# Editing a minibinder against a probable molybdenum cofactor guanylyltransferase

Our target was a probable molybdenum cofactor guanylyltransferase from Natranaerobius.

Target sequence: MTDNVSAVILAGGASRRMGTDKSMLKLKGKKMIEIVIESISDIFDELVIVSNSPEKFDYKNNDFKVVSDKLTHLKRSSLRGIYTGLTEISNEYGFIFAGDMPFISPELIKAMISEMRKDKWDIIIPVISGHYEPLFAVYHKNCHYTMKQQLLHENFKITDSLKEFKVLELTDNYCVQYDEYLASFFNINTPEDLEQARKYLGKTE

Starting binder: MSDEEFERKVEKSFSKHDKYYKKFRKRYRKVEKKLEKTKSKKEARKLKKKLKSLFDKYYKEAQKFLRKLLKIYAKR

Folding the sequences together gives this model.
């Protein structure tokens, strides 16, 4: 089911409210990025982590690949991270994940991937409460060509590139059927949210 | 390691939200059926706005539920 889709996790985005890279903050002795990896490792054969600080990944196995952002002379953006990840995957498609979303639903992931098999989409992306979720979405590898040109023209808004592609927009009604709690879209945005998440994960093991 | 009150609060929170989810699904489906039957562009726009309103309210409640659940776990 997932044999032509690679996972890409975008790590290393600093939060202005936290002042640090949220993906590296620990929840009960595990970095948030490690929790995301564990949530999806059984679904995907290939996992690429995009990070500006690959040396901070203290790991000794070869279960995943860590790459540095490309186009680093340009302003940091999620679009730059997506571009980088899509150039580094071996499979036809990449499923993009943020490194700070530890409550990802495997059922929703599988449902989204199954839509790829119904038609040749460039992008499969949720629209939740009127907002695109570009860091929980499936992209054809070839999207990177258009994304590179957009970046070189200093347009860093992911949603502007959607006009160039064959896009399946998944409705909020679609998504809620596979993720009743909408937990895949729960944002950890403040130190308080992070502290609550730490306590939650520490008690549900 | 579980406190009986802790487990009761967690189960009560899930049960309450599951009831709310079922009510949301019923209301949403009813409006959705009306949208499928309407021929008026004006009525269709009103029904689509209603669907968005129902979902936005549910989404807000789902976020509240997740935060409440985290608080219960944090206070254990």
């Amino acid at each position: 089911m997932t044999d032509n889709v690679s996972a890409v996790i975008l790590a290393g985005g600093a939060s202005r409210r936290m002042g640090t890279d949220k993906s590296m903050l620990k929840l009960k002795g595990k970095k948030m990025i490690e929790i995301v990896i564990e949530s999806i490792s059984d679904i995907f054969d290939e996992l690429v982590i995009v990070s500006n600080s690959p040396e901070k990944f203290d790991y000794k196995n070869n279960d995943f690949k860590v790459v540095s952002d490309k186009l680093t002379h340009l302003k940091r953006s999620s679009l730059r991270g997506i571009y980088t990840g899509l150039t580094e995957i071996s499979n036809e498609y990449g499923f993009i994940f943020a490194g700070d979303m530890p409550f990802i639903s495997p059922e929703l992931i599988k449902a989204m991937i199954s839509e790829m098999r119904k038609d040749k989409w460039d992008i499969i992306i949720p629209v939740i409460s009127g907002h695109y979720e570009p860091l929980f979405a499936v992209y054809h590898k070839n999207c990177h060509y258009t994304m590179k040109q957009q970046l070189l023209h200093e347009n860093f808004k992911i949603t502007d590139s959607l006009k160039e592609f064959k896009v399946l927009e998944l409705t909020d009604n679609y998504c809620v059927q596979y993720d009743e709690y909408l937990a895949s879209f729960f944002n950890i945005n403040t130190p308080e949210d992070l502290e609550q998440a730490r306590k939650y994960l520490g008690k549900t093991e | 390691m579980s406190d009986e009150e802790f487990e009761r609060k967690v189960e009560k929170s899930f049960s309450k939200h599951d009831k709310y989810y079922k009510k949301f699904r019923k209301r949403y489906r009813k409006v959705e059926k009306k949208l499928e039957k309407t021929k008026s562009k004006k009525e269709a726009r009103k029904l689509k706005k209603k669907l968005k309103s129902l979902f936005d309210k549910y989404y807000k409640e789902a976020q509240k539920f997740l935060r409440k659940l985290l608080k219960i776990y944090a206070k254990r």

All structures and binding outcomes here were computed, and none was checked by experiment.

## Trial 1: Phenylalanine 55 to glycine

The first edit changed the binder's phenylalanine 55 to glycine, and predicted binding became much stronger. The ring, on the second helix, had rested against target Ile128, Asp172 and Leu182, whereas glycine only grazed Asp172. Why would less be better? Binder Tyr21 and Phe24 gained contacts, and Tyr59 gained a hydrogen bond to the backbone of target Phe185, so perhaps the ring had kept the helices from settling. The edit was kept.

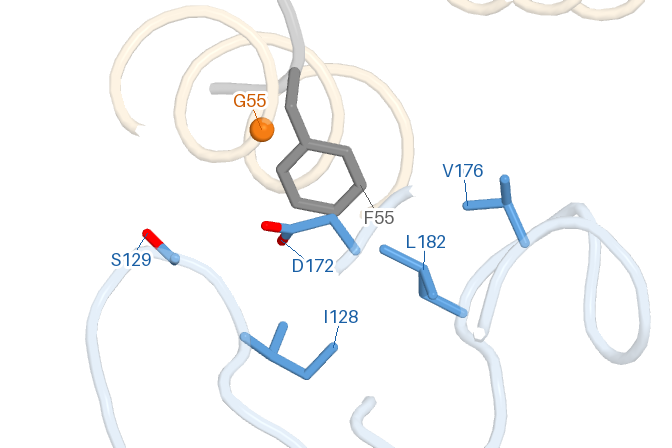
Phenylalanine 55 (gray) to glycine (orange), with target Ile128, Asp172 and Leu182 in blue. Here and below, any dashes link polar atoms that lie close in one sampled model; only those that persist from model to model count as bonds in the text.

## Trial 2: Leucine 66 to phenylalanine

Changing leucine 66 to phenylalanine left predicted binding about level with the best design so far. Both side chains touched target Ala183 and Phe186, but the ring traded Tyr181 for Phe103, and binder Arg67 lost its hydrogen bond to the backbone of target Asn187. Gains and losses may have cancelled, and leucine stayed.

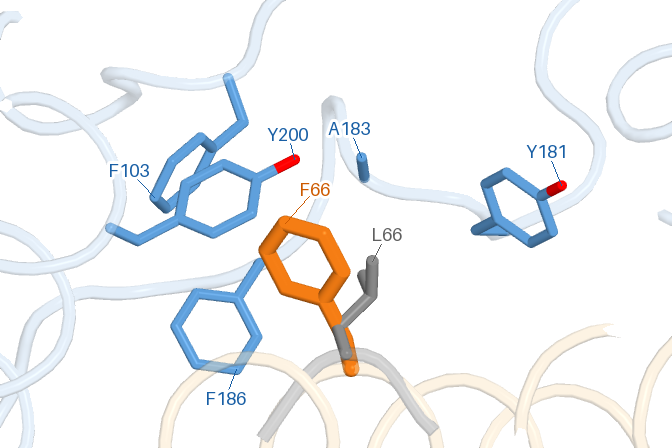
Leucine 66 to phenylalanine, near target Phe103, Tyr181 and Phe186.

## Trial 3: Tyrosine 28 to asparagine, tyrosine 59 to leucine

Together, tyrosine 28 to asparagine and tyrosine 59 to leucine made the design far less likely to bind, by the model, and were dropped. On the first helix, Tyr28 had leaned on target Asn173. Binder Tyr59 had nestled among target Ile128, Ser129, Leu182 and Phe185, hydrogen bonding to Asn187 and the Phe185 backbone. The edited binder could not be placed reliably, and we could not separate the two effects.

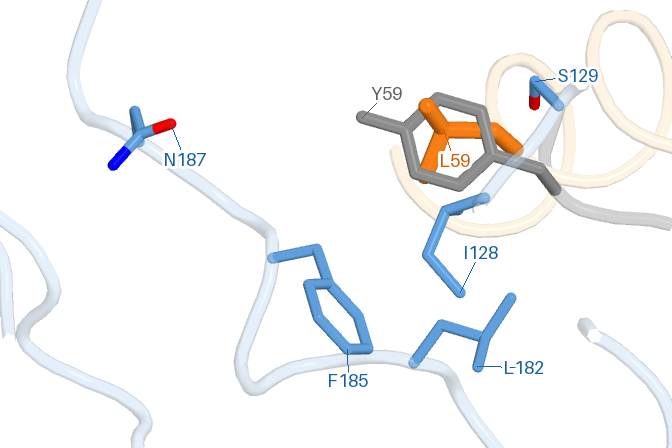
Tyrosine 59 to leucine, among target Ile128, Leu182 and Phe185.

## Trial 4: Arginine 25 to asparagine

With arginine 25 to asparagine, the modelled interface deteriorated sharply. This first-helix arginine had hydrogen bonded to target Asn173 and lain against Gln177, while asparagine managed only a hydrogen bond to Gln177. Polarity alone seemed insufficient, and arginine, which stayed, may have mattered for its reach or charge.

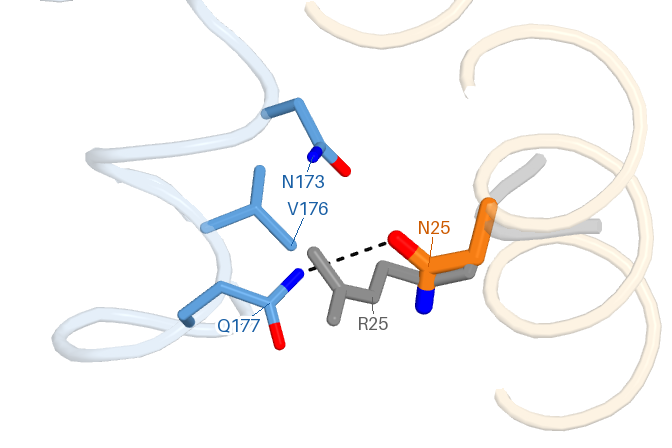
Arginine 25 to asparagine, beside target Asn173 and Gln177.

## Trial 5: Glutamine 63 to asparagine

Shortening glutamine 63 to asparagine made little difference to predicted binding and was not adopted. Either amide reached target Phe186 from the second helix, which probably explained the tolerance.

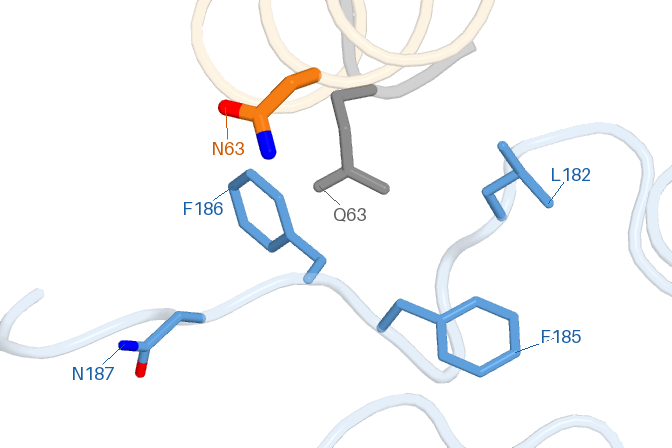
Glutamine 63 to asparagine, next to target Phe186.

## Trial 6: Tyrosine 59 to glycine

Next came tyrosine 59 to glycine, and predicted binding was far weaker. No trustworthy arrangement of the complex emerged, but this time the edit stood alone. It removed both the ring that had fitted against target Ile128 and Leu182 and the hydroxyl available for hydrogen bonding, suggesting that this tyrosine was an anchor. It was retained.

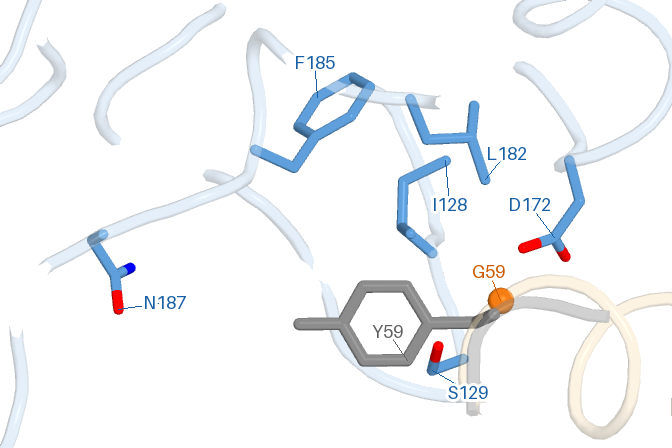
Tyrosine 59 to glycine, with target Ile128, Leu182 and Asn187.

## Trial 7: Tyrosine 59 to lysine, arginine 76 to tyrosine

Pairing tyrosine 59 to lysine with arginine 76 to tyrosine greatly weakened predicted binding, and neither was kept. Lysine still lay along target Ile128 and Leu182 but lacked the hydrogen bonds to Phe185 and Asn187. At the binder's tail, Tyr76 gained a backbone hydrogen bond to target Lys203. Given the previous trial, position 59 was the likelier cause.

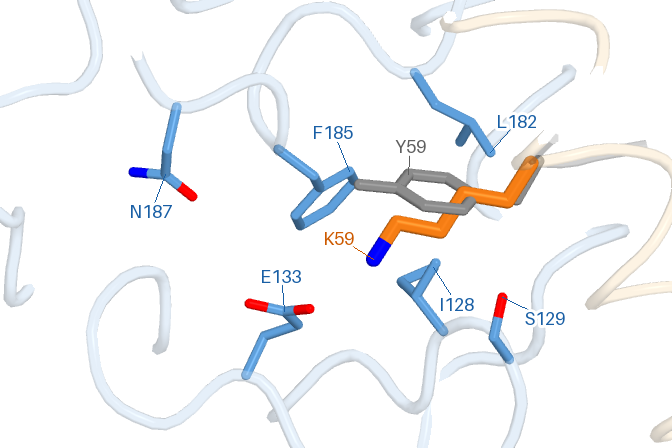
Tyrosine 59 to lysine, near target Ile128, Leu182 and Phe185.

## Trial 8: Histidine 17 to glutamine

The edit of histidine 17 to glutamine improved the modelled interface and was carried forward. On the first helix, histidine had touched target Glu180 and Tyr181, and glutamine kept only Tyr181. That target ring gained a hydrogen bond from binder Asp18 and contact with Ala62, while losing Leu66. The flexible amide may have let its neighbours fit better.

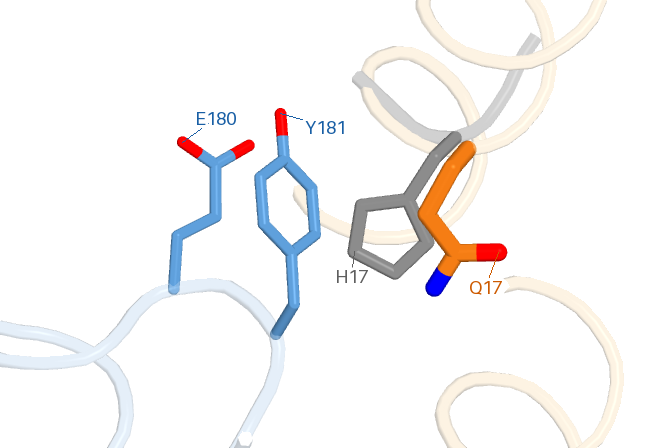
Histidine 17 to glutamine, beside target Glu180 and Tyr181.

## Trial 9: Phenylalanine 65 to tyrosine, leucine 70 to proline

After phenylalanine 65 to tyrosine and leucine 70 to proline, the model rated binding much less likely, so both were discarded. Either ring at 65 met target Tyr181. Binder Leu70 had touched target Phe186, Ala197 and Tyr200, whereas proline reached Gln196 and Tyr200. Proline tends to disrupt helices and here gave up hydrophobic contact, making it the main suspect, though it was not tested alone.

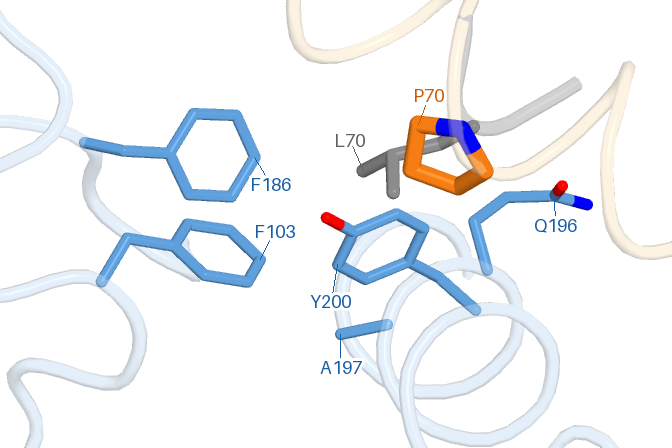
Leucine 70 to proline, among target Phe186, Gln196 and Tyr200.

## Trial 10: Arginine 67 to phenylalanine

Switching arginine 67 to phenylalanine brought a large drop in predicted binding. The ring still touched target Phe186, but lost the salt bridge to Asp193 and the hydrogen bond to the Asn187 backbone. It now pressed a nonpolar surface against that aspartate, probably a poor substitute for a positive charge. Arginine stayed.

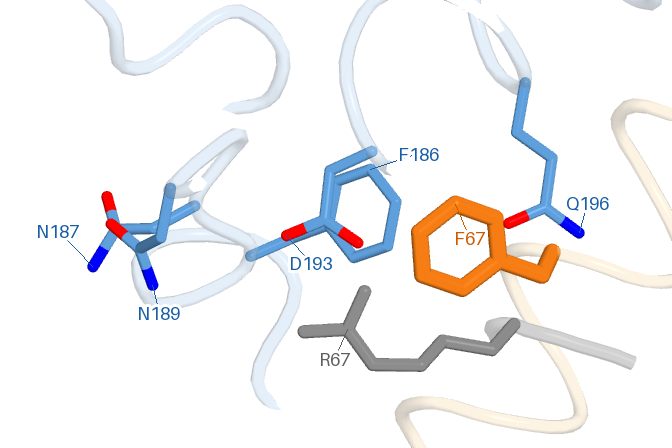
Arginine 67 to phenylalanine, with target Phe186, Asn187 and Asp193.

## Trial 11: Tyrosine 21 to isoleucine, tyrosine 59 to alanine

This trial combined tyrosine 21 to isoleucine with tyrosine 59 to alanine, and the modelled interface deteriorated badly. Isoleucine exchanged target Val176 for Tyr181, alanine reached only target Ser129, and binder Arg25 lost its hold on target Asn173 and Gln177. Losing Tyr59 could again have been enough, although isoleucine may have contributed. Both edits were set aside.

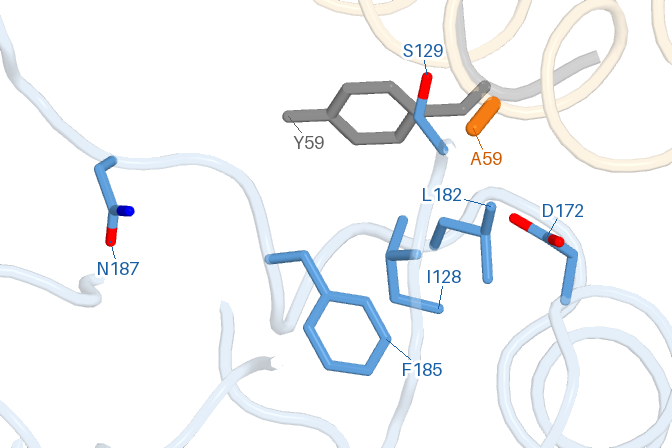
Tyrosine 59 to alanine, near target Ile128, Ser129 and Leu182.

## Trial 12: Arginine 76 to glutamine

With arginine 76 to glutamine, predicted binding was essentially unchanged. Arginine had only brushed target Lys203, while glutamine settled against it and added a backbone hydrogen bond. Extra contact at the tail apparently counted for little, and the edit was not kept.

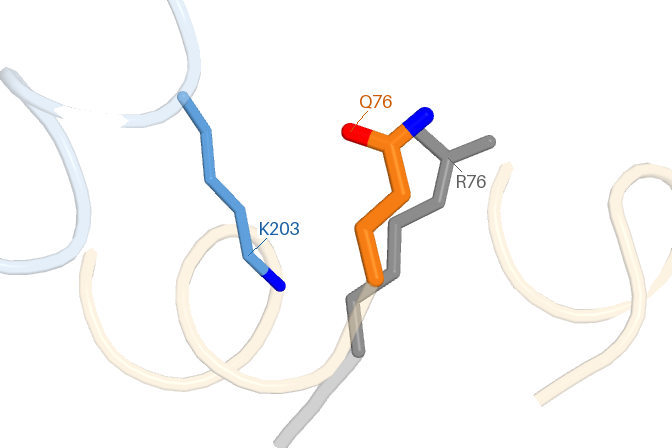
Arginine 76 to glutamine, beside target Lys203.

## Trial 13: Aspartate 56 to threonine

Changing aspartate 56 to threonine strengthened predicted binding, giving a new best design so far. Threonine stayed against target Ser129 without aspartate's hydrogen bond, and farther along the helix, binder Leu70 picked up target Phe103. An uncharged side chain may have been easier to bury here, even at the cost of that bond.

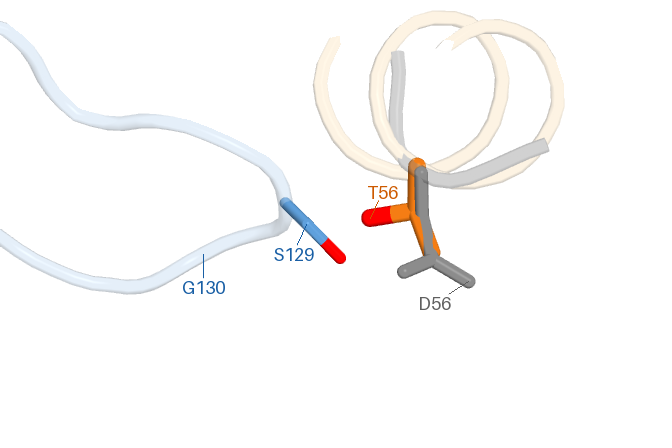
Aspartate 56 to threonine, next to target Ser129 and Gly130.

## Trial 14: Leucine 66 to phenylalanine

Leucine 66 to phenylalanine returned on the updated design, and this time predicted binding was weaker. The ring again reached target Phe103, but binder Leu70 lost that contact, and binder Tyr59 and Arg67 lost hydrogen bonds to the target's backbone. The extra bulk may have displaced more useful interactions, and leucine remained.

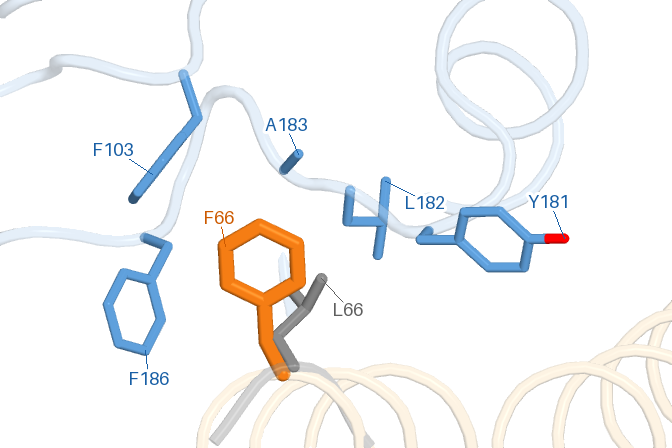
Leucine 66 to phenylalanine, among target Phe103, Ala183 and Phe186.

## Trial 15: Tyrosine 21 to threonine

Tyrosine 21 to threonine left the design about as likely to bind, by the model, and was not adopted. The ring had rested on target Val176 and Glu180, which threonine merely skimmed. Binder Arg25 gained contact with target Val176, possibly compensating.

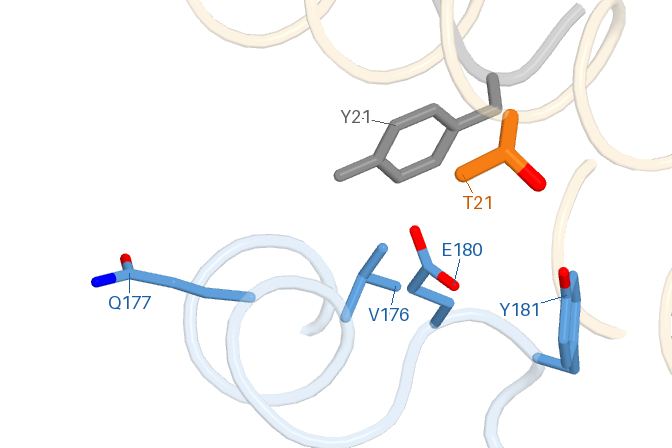
Tyrosine 21 to threonine, near target Val176, Glu180 and Tyr181.

## Trial 16: Lysine 52 to isoleucine, phenylalanine 65 to asparagine

With lysine 52 to isoleucine and phenylalanine 65 to asparagine, the modelled interface improved, and both were kept. Lysine had lacked a steady partner, whereas isoleucine lightly touched target Ser129 and Gly130. Asparagine gave up most of the contact with target Tyr181, which also lost its hydrogen bond from binder Asp18. Meanwhile, binder Gln17 gained one to the backbone of target Glu180. These mixed changes did not clearly explain the gain, and neither edit could be credited alone.

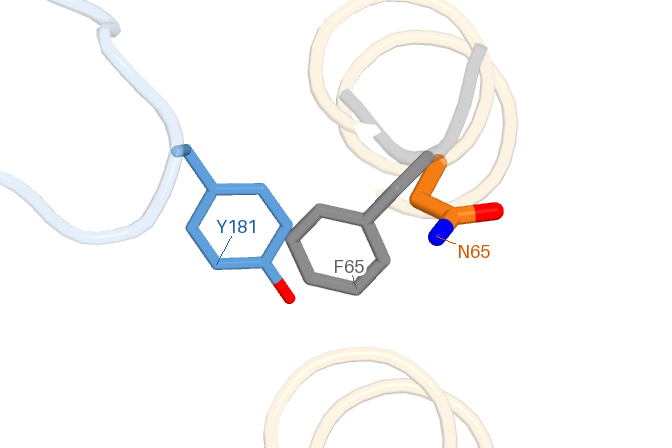
Phenylalanine 65 to asparagine, beside target Tyr181.

## The edits carried forward

The best design overall came from trial 16 and carried Gln17, Ile52, Gly55, Thr56 and Asn65. Its predicted binding was far stronger than at the start, with a confidently modelled interface.

Final binder: MSDEEFERKVEKSFSKQDKYYKKFRKRYRKVEKKLEKTKSKKEARKLKKKLISLGTKYYKEAQKNLRKLLKIYAKR

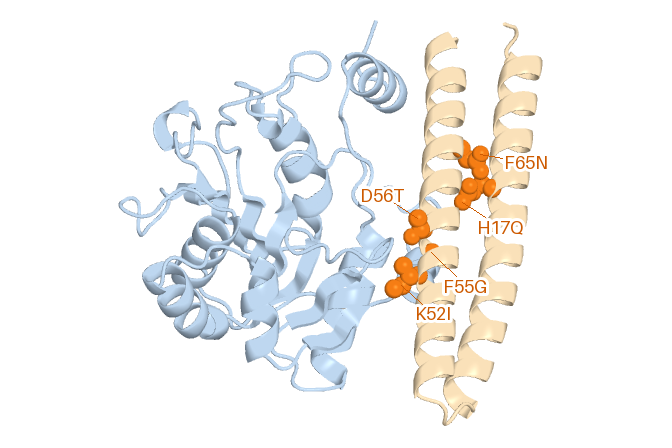
The final complex, with the target pale blue, the binder pale orange and the changed side chains as orange spheres.

So what did this target want? The predictions favored tyrosine at binder position 59, against target Ile128, Leu182 and Phe185. They also favored long, positively charged arginines at 25, reaching target Asn173 and Gln177, and at 67, pairing with target Asp193. Leucines at binder positions 66 and 70 covered the hydrophobic surface around target Phe186.

Elsewhere on the binder, the model preferred tiny glycine at 55, neutral threonine at 56 and a flexible amide at 17, with Ile52 and Asn65 supported only as a pair. Positions 21, 63 and 76 tolerated the single edits tried. The predictions argued against replacing Tyr59 or either key arginine, against phenylalanine's bulk at 55 or, less consistently, at 66, and probably against proline within the second helix.